Engineer: The target is a putative pterin-4-alpha-carbinolamine dehydratase from Methanobacteriaceae.

Target sequence: MSLPQLLSQKEIEQNSSQLDNWSVLENRYLVSVFEFPDFVNALEFTVKVGLVAEEMQHHPEINLSWGKVALEITTDDMGGLTELDFLFALKVNKLFE

Starting nanobody, numbered sequentially along the chain: QVQLVESGGGLVQPGGSLRLSCAASGITISGNTMGWYRQAPGKQRELVARSGISGSIHYADSVKGRFTISRDNDKSTVYLQMNSLKPEDTAVYYCNIVIFRVGPDNVEQSWGQGTQVTVSS

Analyst: Every structure and every effect on binding here is computed, not measured.

Engineer: Does V98K+G103S+V107A make the nanobody a weaker binder?

Analyst: Yes, much weaker in the prediction, with no reliable pose. In the starting CDR3, Val98 and Val107 rest against target Leu25, Val107 also reaches target Val31 and Ser32, and Gly103 only grazes the target. Adding charge and removing bulk plausibly spoils this hydrophobic patch.

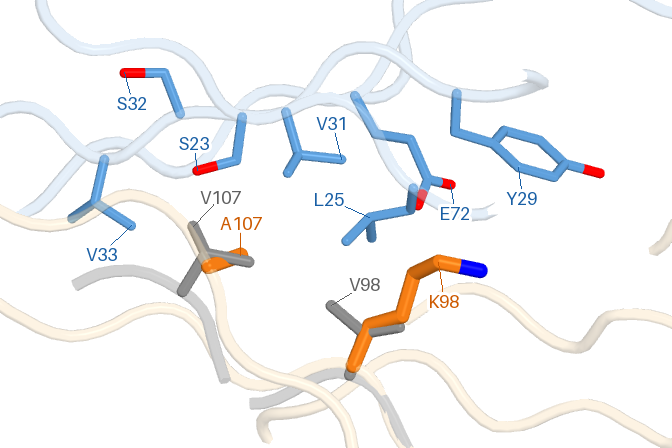
V107A and V98K overlaid on the earlier pose near target Leu25 and Val31, with old side chains gray, new ones orange and target residues blue. Each close-up shows one of several predicted models, with close polar atoms joined by dashes; the text follows the consensus of the predictions, so the two can differ.

Engineer: What is the consequence of S54K+N106F+Q109F?

Analyst: Decline, a steep predicted one, leaving no dependable pose. Binder Ser54 in CDR2 hydrogen-bonds to target Glu61, and CDR3's Asn106 to target Asn21 and the Val33 backbone, while binder Gln109 is peripheral. The larger replacements may not fit, but the blame can't be assigned.

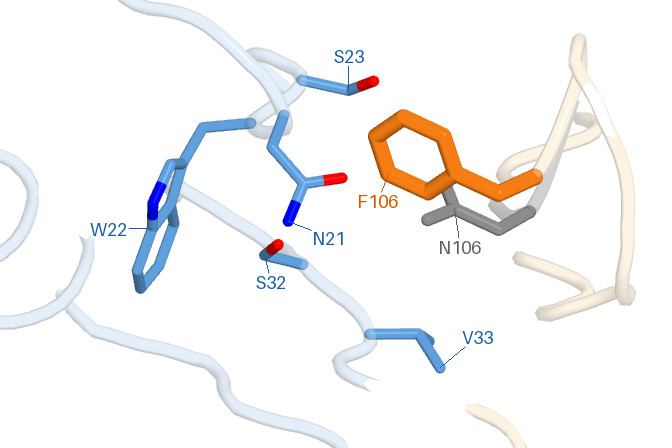
N106F near target Asn21, Ser32 and Val33.

Engineer: Does R50H+R101Q cost us any binding?

Analyst: No, the predicted gain is large, and this becomes the incumbent. In CDR2, Arg50's salt bridge to target Glu72 gives way to His50 hydrogen bonds with Glu72 and target Tyr29, whose ring it still touches. Binder Ile53 also picks up contact with Glu72. Either residue at binder position 101 only brushes target Val33. A compact histidine may let the loop seat better, though neither mutation is tested alone.

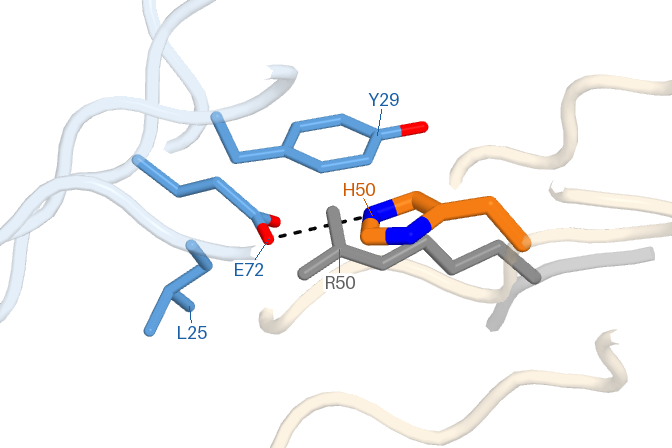
R50H with target Tyr29 and Glu72.

Engineer: Estimate whether I53F+S56V+F100Y improves, impairs or maintains binding.

Analyst: Likely improves, giving a new incumbent. Binder Phe53 covers the same target strands as isoleucine did, at Glu61 to Asn63 and Ala70 to Glu72. Binder Val56 replaces a hydrogen bond to target Glu61 with packing. CDR3's Tyr100 keeps phenylalanine's contacts with target Val31, Val33 and Ala70, and its hydroxyl reaches Glu72. Binder His58 also switches its hydrogen bond from target Arg28 to Tyr29. The credit belongs to the set.

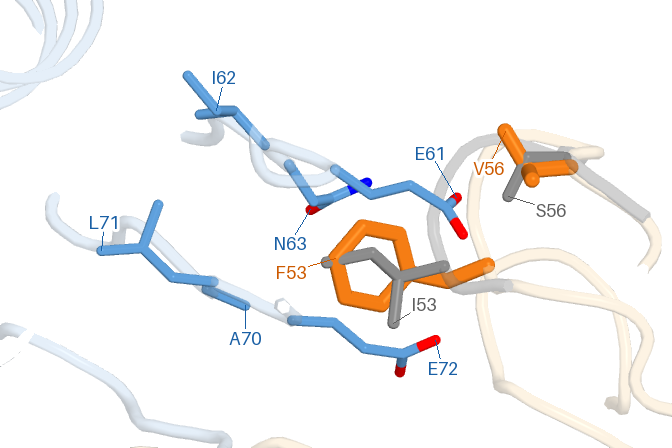
I53F and S56V against target Glu61, Asn63, Ala70 and Glu72.

Engineer: Is V56R+Y100M going to bind worse?

Analyst: Yes, far worse by prediction. Binder Arg56 lies against target Glu61 and makes a backbone hydrogen bond, but no salt bridge. Binder Met100 keeps target Val31 and Val33 but loses Ala70 and the Glu72 hydrogen bond. A flexible chain probably fills this site less well than a ring.

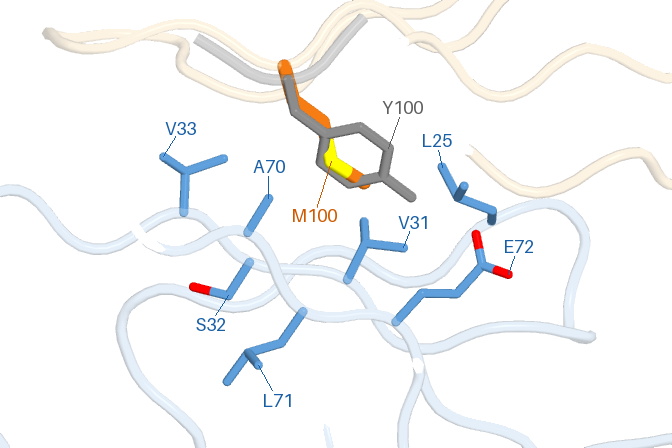
Y100M among target Val31, Val33, Ala70 and Glu72.

Engineer: Does G52L+S54G+G103N weaken binding?

Analyst: Yes, sharply in the model, which finds no convincing pose. Binder Gly52 sits just off target Glu61 and Glu72, where leucine could crowd the acids. Glycine at binder position 54 lacks the hydroxyl that bonds to Glu61. The CDR3 change at 103 could contribute too.

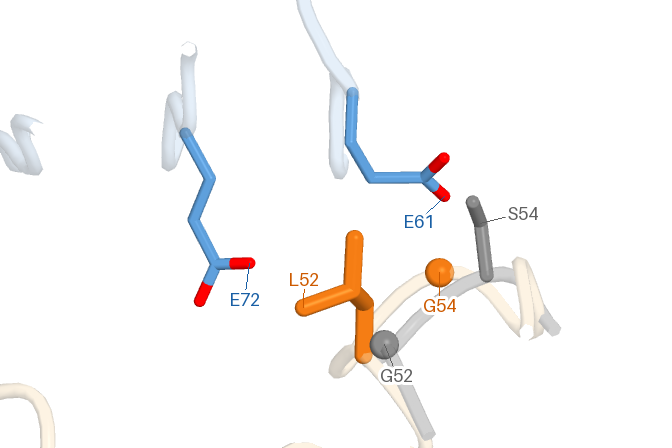
G52L and S54G beside target Glu61 and Glu72.

Engineer: A verdict on H58L+G103P+V107I?

Analyst: Decline, large in the prediction, with the placement uncertain. CDR2's His58 hydrogen-bonds to target Tyr29 and touches Asp76, a polar role leucine can't fill. Proline may distort CDR3, while isoleucine only modestly enlarges the binder side chain facing target Leu25 and Val31.

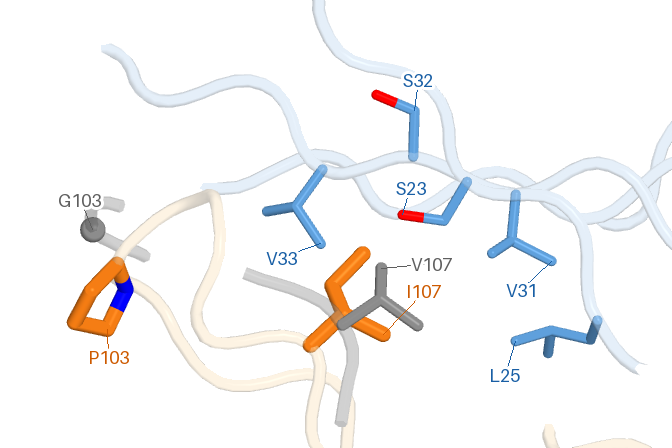
V107I and G103P overlaid on the earlier pose, with target Leu25, Val31 and Val33.

Engineer: Do we give up binding with G52A+Y100T+G103S?

Analyst: Yes, much of the predicted binding is lost, along with any trustworthy pose. Threonine is probably too short to span target Val31, Ala70 and Glu72 as binder Tyr100 does. Replacing the glycines may also restrict the binder's loops.

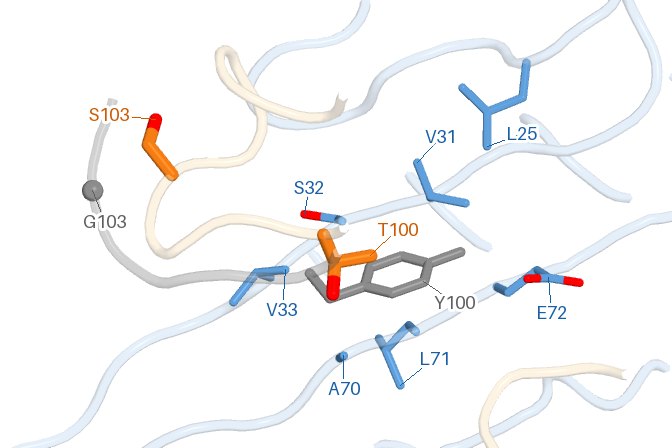
Y100T and G103S, with target Val31, Val33, Ala70 and Glu72.

Engineer: What is your estimate for G31T+F53P+V56S?

Analyst: Likely impairs, severely, and no clear pose emerges. Gly31 in CDR1 has no lasting target contact, and binder Val56 leans on target Glu61. My main suspect is proline at binder position 53, which removes the ring lying across target Asn63 and Ala70 and constrains CDR2's backbone.

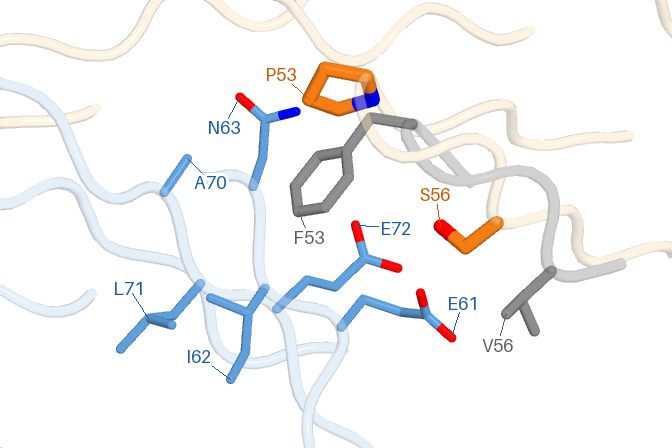
F53P and V56S with target Glu61, Asn63 and Ala70.

Engineer: Will H58K+V102W+N106I bind worse?

Analyst: Yes, it is predicted to be far worse and can't be placed with confidence. Tryptophan may be too bulky where binder Val102 meets target Glu35 and Lys68. The variant also gives up binder His58's ring against target Tyr29 and binder Asn106's polar side chain, so the cause is unresolved.

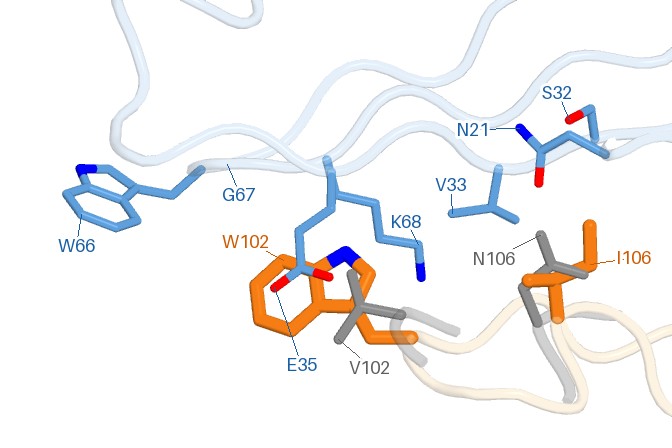
V102W and N106I near target Asn21, Val33, Glu35 and Lys68.

Engineer: Is Y100M+N106L+Q109G a weaker binder?

Analyst: Yes, much weaker as modelled, without a settled pose. All these mutations are in CDR3, removing the tyrosine ring, the amide near target Asn21 and a side chain resting on target Leu25. Methionine at binder position 100 accompanies a large drop again, though never on its own.

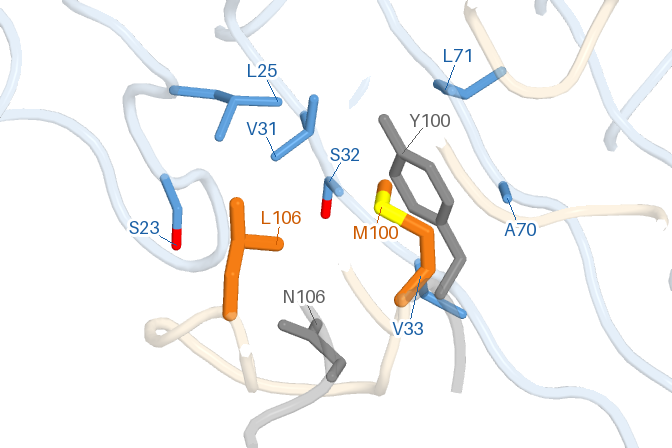
Y100M and N106L near target Val31, Val33 and Ala70.

Engineer: Sum up T33I+H50Q+V102T.

Analyst: Decline, heavy in the prediction, with no credible pose. CDR1's Thr33 and CDR2's His50 each hydrogen-bond to target Glu72. Isoleucine can't, and glutamine may not reproduce histidine's geometry, so that acid could be left poorly paired. Threonine also makes the binder's contact with target Glu35 and Lys68 more polar.

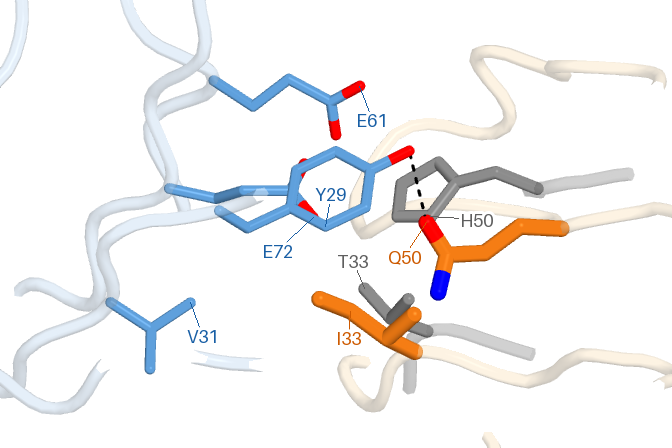
H50Q and T33I around target Tyr29 and Glu72.

Engineer: Is there a cost to H50V+G103Y+Q109R?

Analyst: Yes, a large predicted loss, and the pose is in doubt. Valine can't make binder His50's hydrogen bonds to target Tyr29 and Glu72. The CDR3 mutations add bulk near target Glu35 and charge near target Leu25, either of which might also hurt.

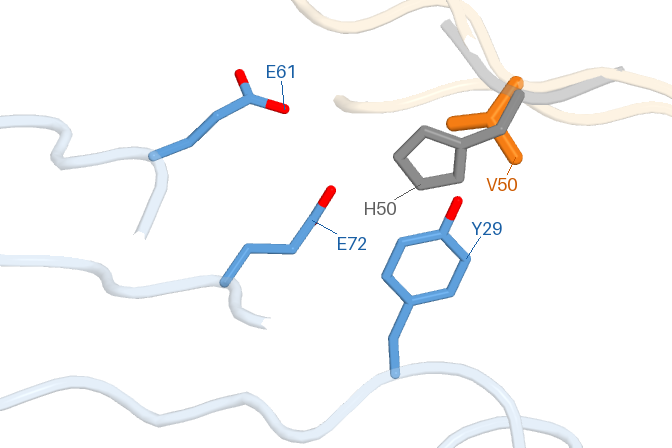
H50V overlaid on the earlier pose, with target Tyr29, Glu61 and Glu72.

Engineer: Does F53I+V56S+Q101R improve, impair or maintain binding?

Analyst: Likely impairs, clearly but not drastically. These mutations restore starting residues. Binder Ile53 touches the same target residues as phenylalanine, binder Ser56 regains its hydrogen bond to target Glu61, and binder Arg101 stays marginal. However, binder His58 leaves target Tyr29, and binder Tyr100 loses its bond to target Glu72. The incumbent's trio may help position those other contacts.

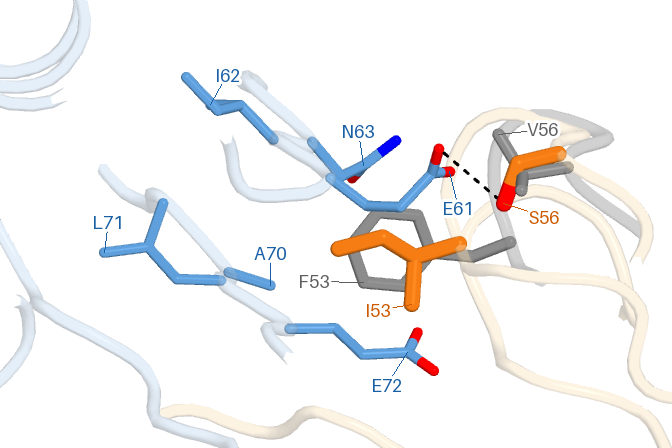
F53I and V56S against target Glu61, Asn63, Ala70 and Glu72.

Engineer: Should we expect H50M+V102H+V107L to bind worse?

Analyst: Yes, far worse in the prediction, with no firm pose. Methionine lacks binder His50's ring nitrogens for bonding to target Tyr29 and Glu72. The larger CDR3 side chains might also fit poorly, histidine by target Glu35 and leucine by target Leu25 and Val31.

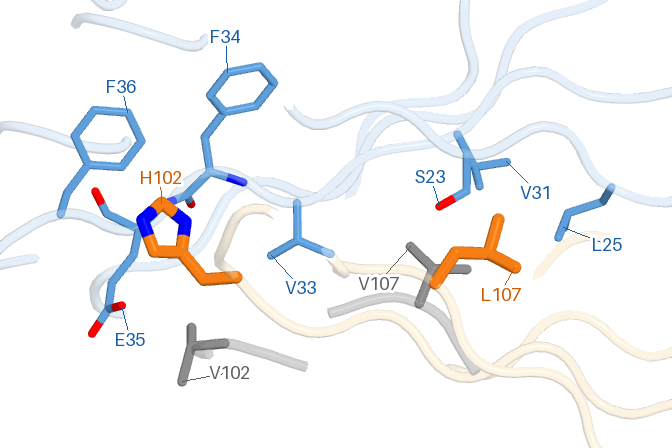
V102H and V107L overlaid on the earlier pose, near target Leu25, Val31 and Glu35.

Engineer: Does V102I+N106P+E108R make it a weaker binder?

Analyst: No, a stronger one by prediction, and it becomes the incumbent. Binder Ile102 keeps valine's contacts with target Glu35 and Lys68. Binder Pro106 still rests on target Val33 but drops asparagine's hydrogen bonds, so those appear dispensable. Neither residue at binder position 108 holds a target contact. The contacts don't explain the gain; proline may stiffen CDR3, or the added positive charge may suit this acidic target.

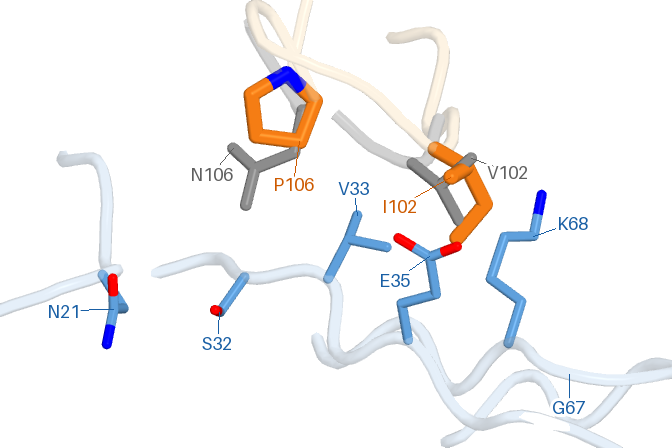
V102I and N106P with target Val33, Glu35 and Lys68.

Engineer: What is the consequence of Q101L+V107I?

Analyst: None, as predicted binding is about level, so the incumbent stays. Binder Leu101, like glutamine, only skims target Val33 and Lys68. Binder Ile107 keeps target Leu25 and Val31 and adds Ser32. Its acceptance here suggests that H58L or G103P drove the earlier drop involving V107I, although the background differs.

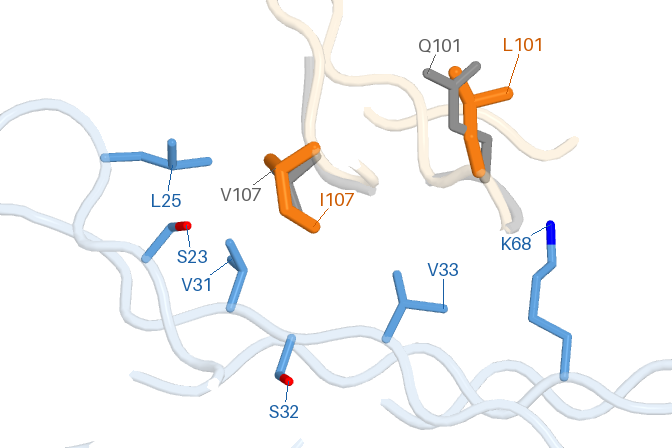
V107I and Q101L near target Leu25, Val31, Ser32 and Lys68.

Engineer: Does G31T+G52R+H58N cost us anything?

Analyst: Yes, predicted binding falls a long way. Binder Arg52 forms salt bridges with target Glu61 and Glu72 and touches Tyr29. Binder Asn58 hydrogen-bonds to target Asp76 but loses histidine's hold on Tyr29, while binder Thr31 stays out of contact. The new salt bridges don't rescue the variant; perhaps arginine crowds the site, or the histidine matters more.

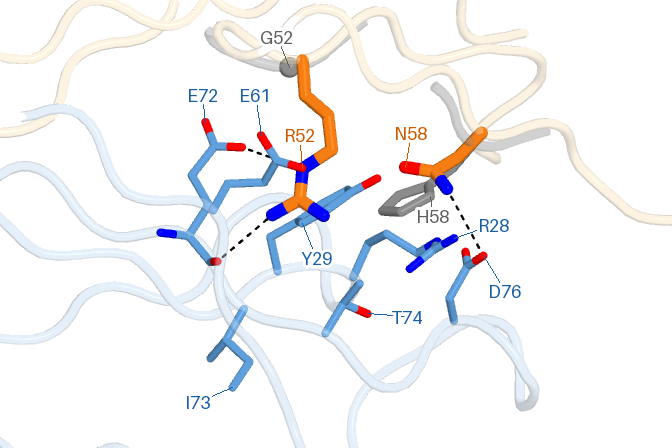
G52R and H58N among target Tyr29, Glu61, Glu72 and Asp76.

Engineer: And your estimate for G55D+Y100S?

Analyst: Likely impairs, greatly, leaving no reliable pose. Aspartate at binder position 55 brings negative charge close to target Glu61, where repulsion is plausible. Serine at binder position 100 removes the ring from target Val31, Val33 and Ala70, and is probably too short to reach Glu72.

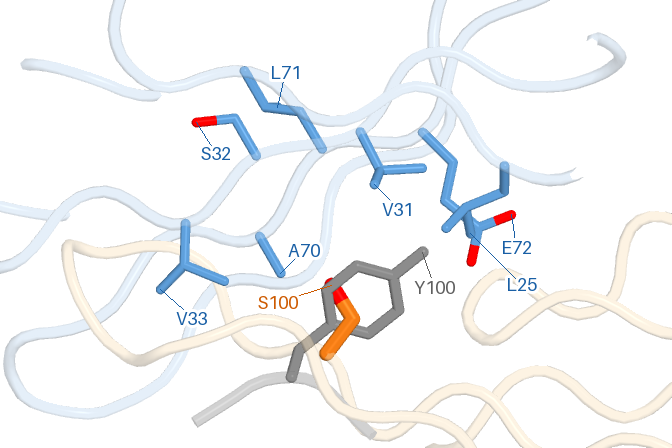
Y100S overlaid on the earlier pose, with target Val31, Val33, Ala70 and Glu72.

Engineer: Which design comes out best overall?

Analyst: The one carrying R50H+I53F+S56V+F100Y+R101Q+V102I+N106P+E108R. It has a confidently modelled interface and is predicted to bind far better than the start.

Its sequence: QVQLVESGGGLVQPGGSLRLSCAASGITISGNTMGWYRQAPGKQRELVAHSGFSGVIHYADSVKGRFTISRDNDKSTVYLQMNSLKPEDTAVYYCNIVIYQIGPDPVRQSWGQGTQVTVSS

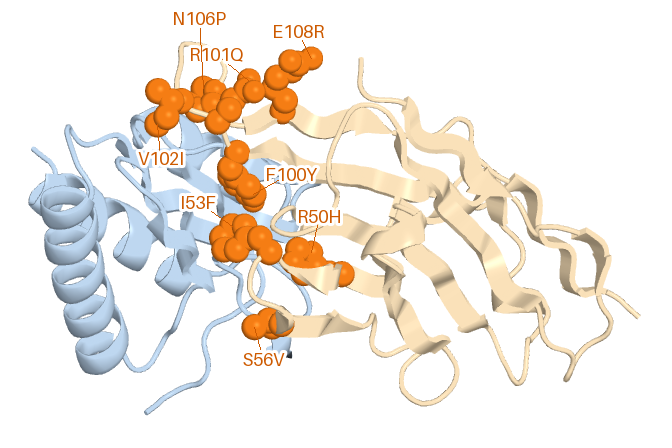
The final complex, with the target pale blue, the binder pale orange and side chains that differ from the start as orange spheres.

Engineer: What does this target want from a binder?

Analyst: The predictions favor hydrophobic cover for its strands and uncharged hydrogen-bond partners for its acids. Target Glu72 is met by binder Thr33, His50 and Tyr100, and target Glu61 by binder Ser54, with Val56 packed alongside. Binder His50 and His58 hold target Tyr29. Aromatic rings suit binder position 53, over target Asn63 and Ala70, and position 100, over target Val31 and Val33.

Around that core, they favor branched hydrophobic side chains at binder positions 98 and 107 against target Leu25, isoleucine at 102 by target Glu35 and Lys68, and proline at 106 on target Val33. The framework contributes too, with binder Tyr37, Arg45 and Trp111 around target Glu26, and binder Leu47 against target Arg28 and Tyr29.

They disfavor losing the ring at binder position 100, replacing either histidine, substituting binder Gly52 or Gly103, and adding an acid near target Glu61. Extra salt bridges are no guarantee of a predicted gain. Since every variant combines mutations, each preference for a single position remains an inference.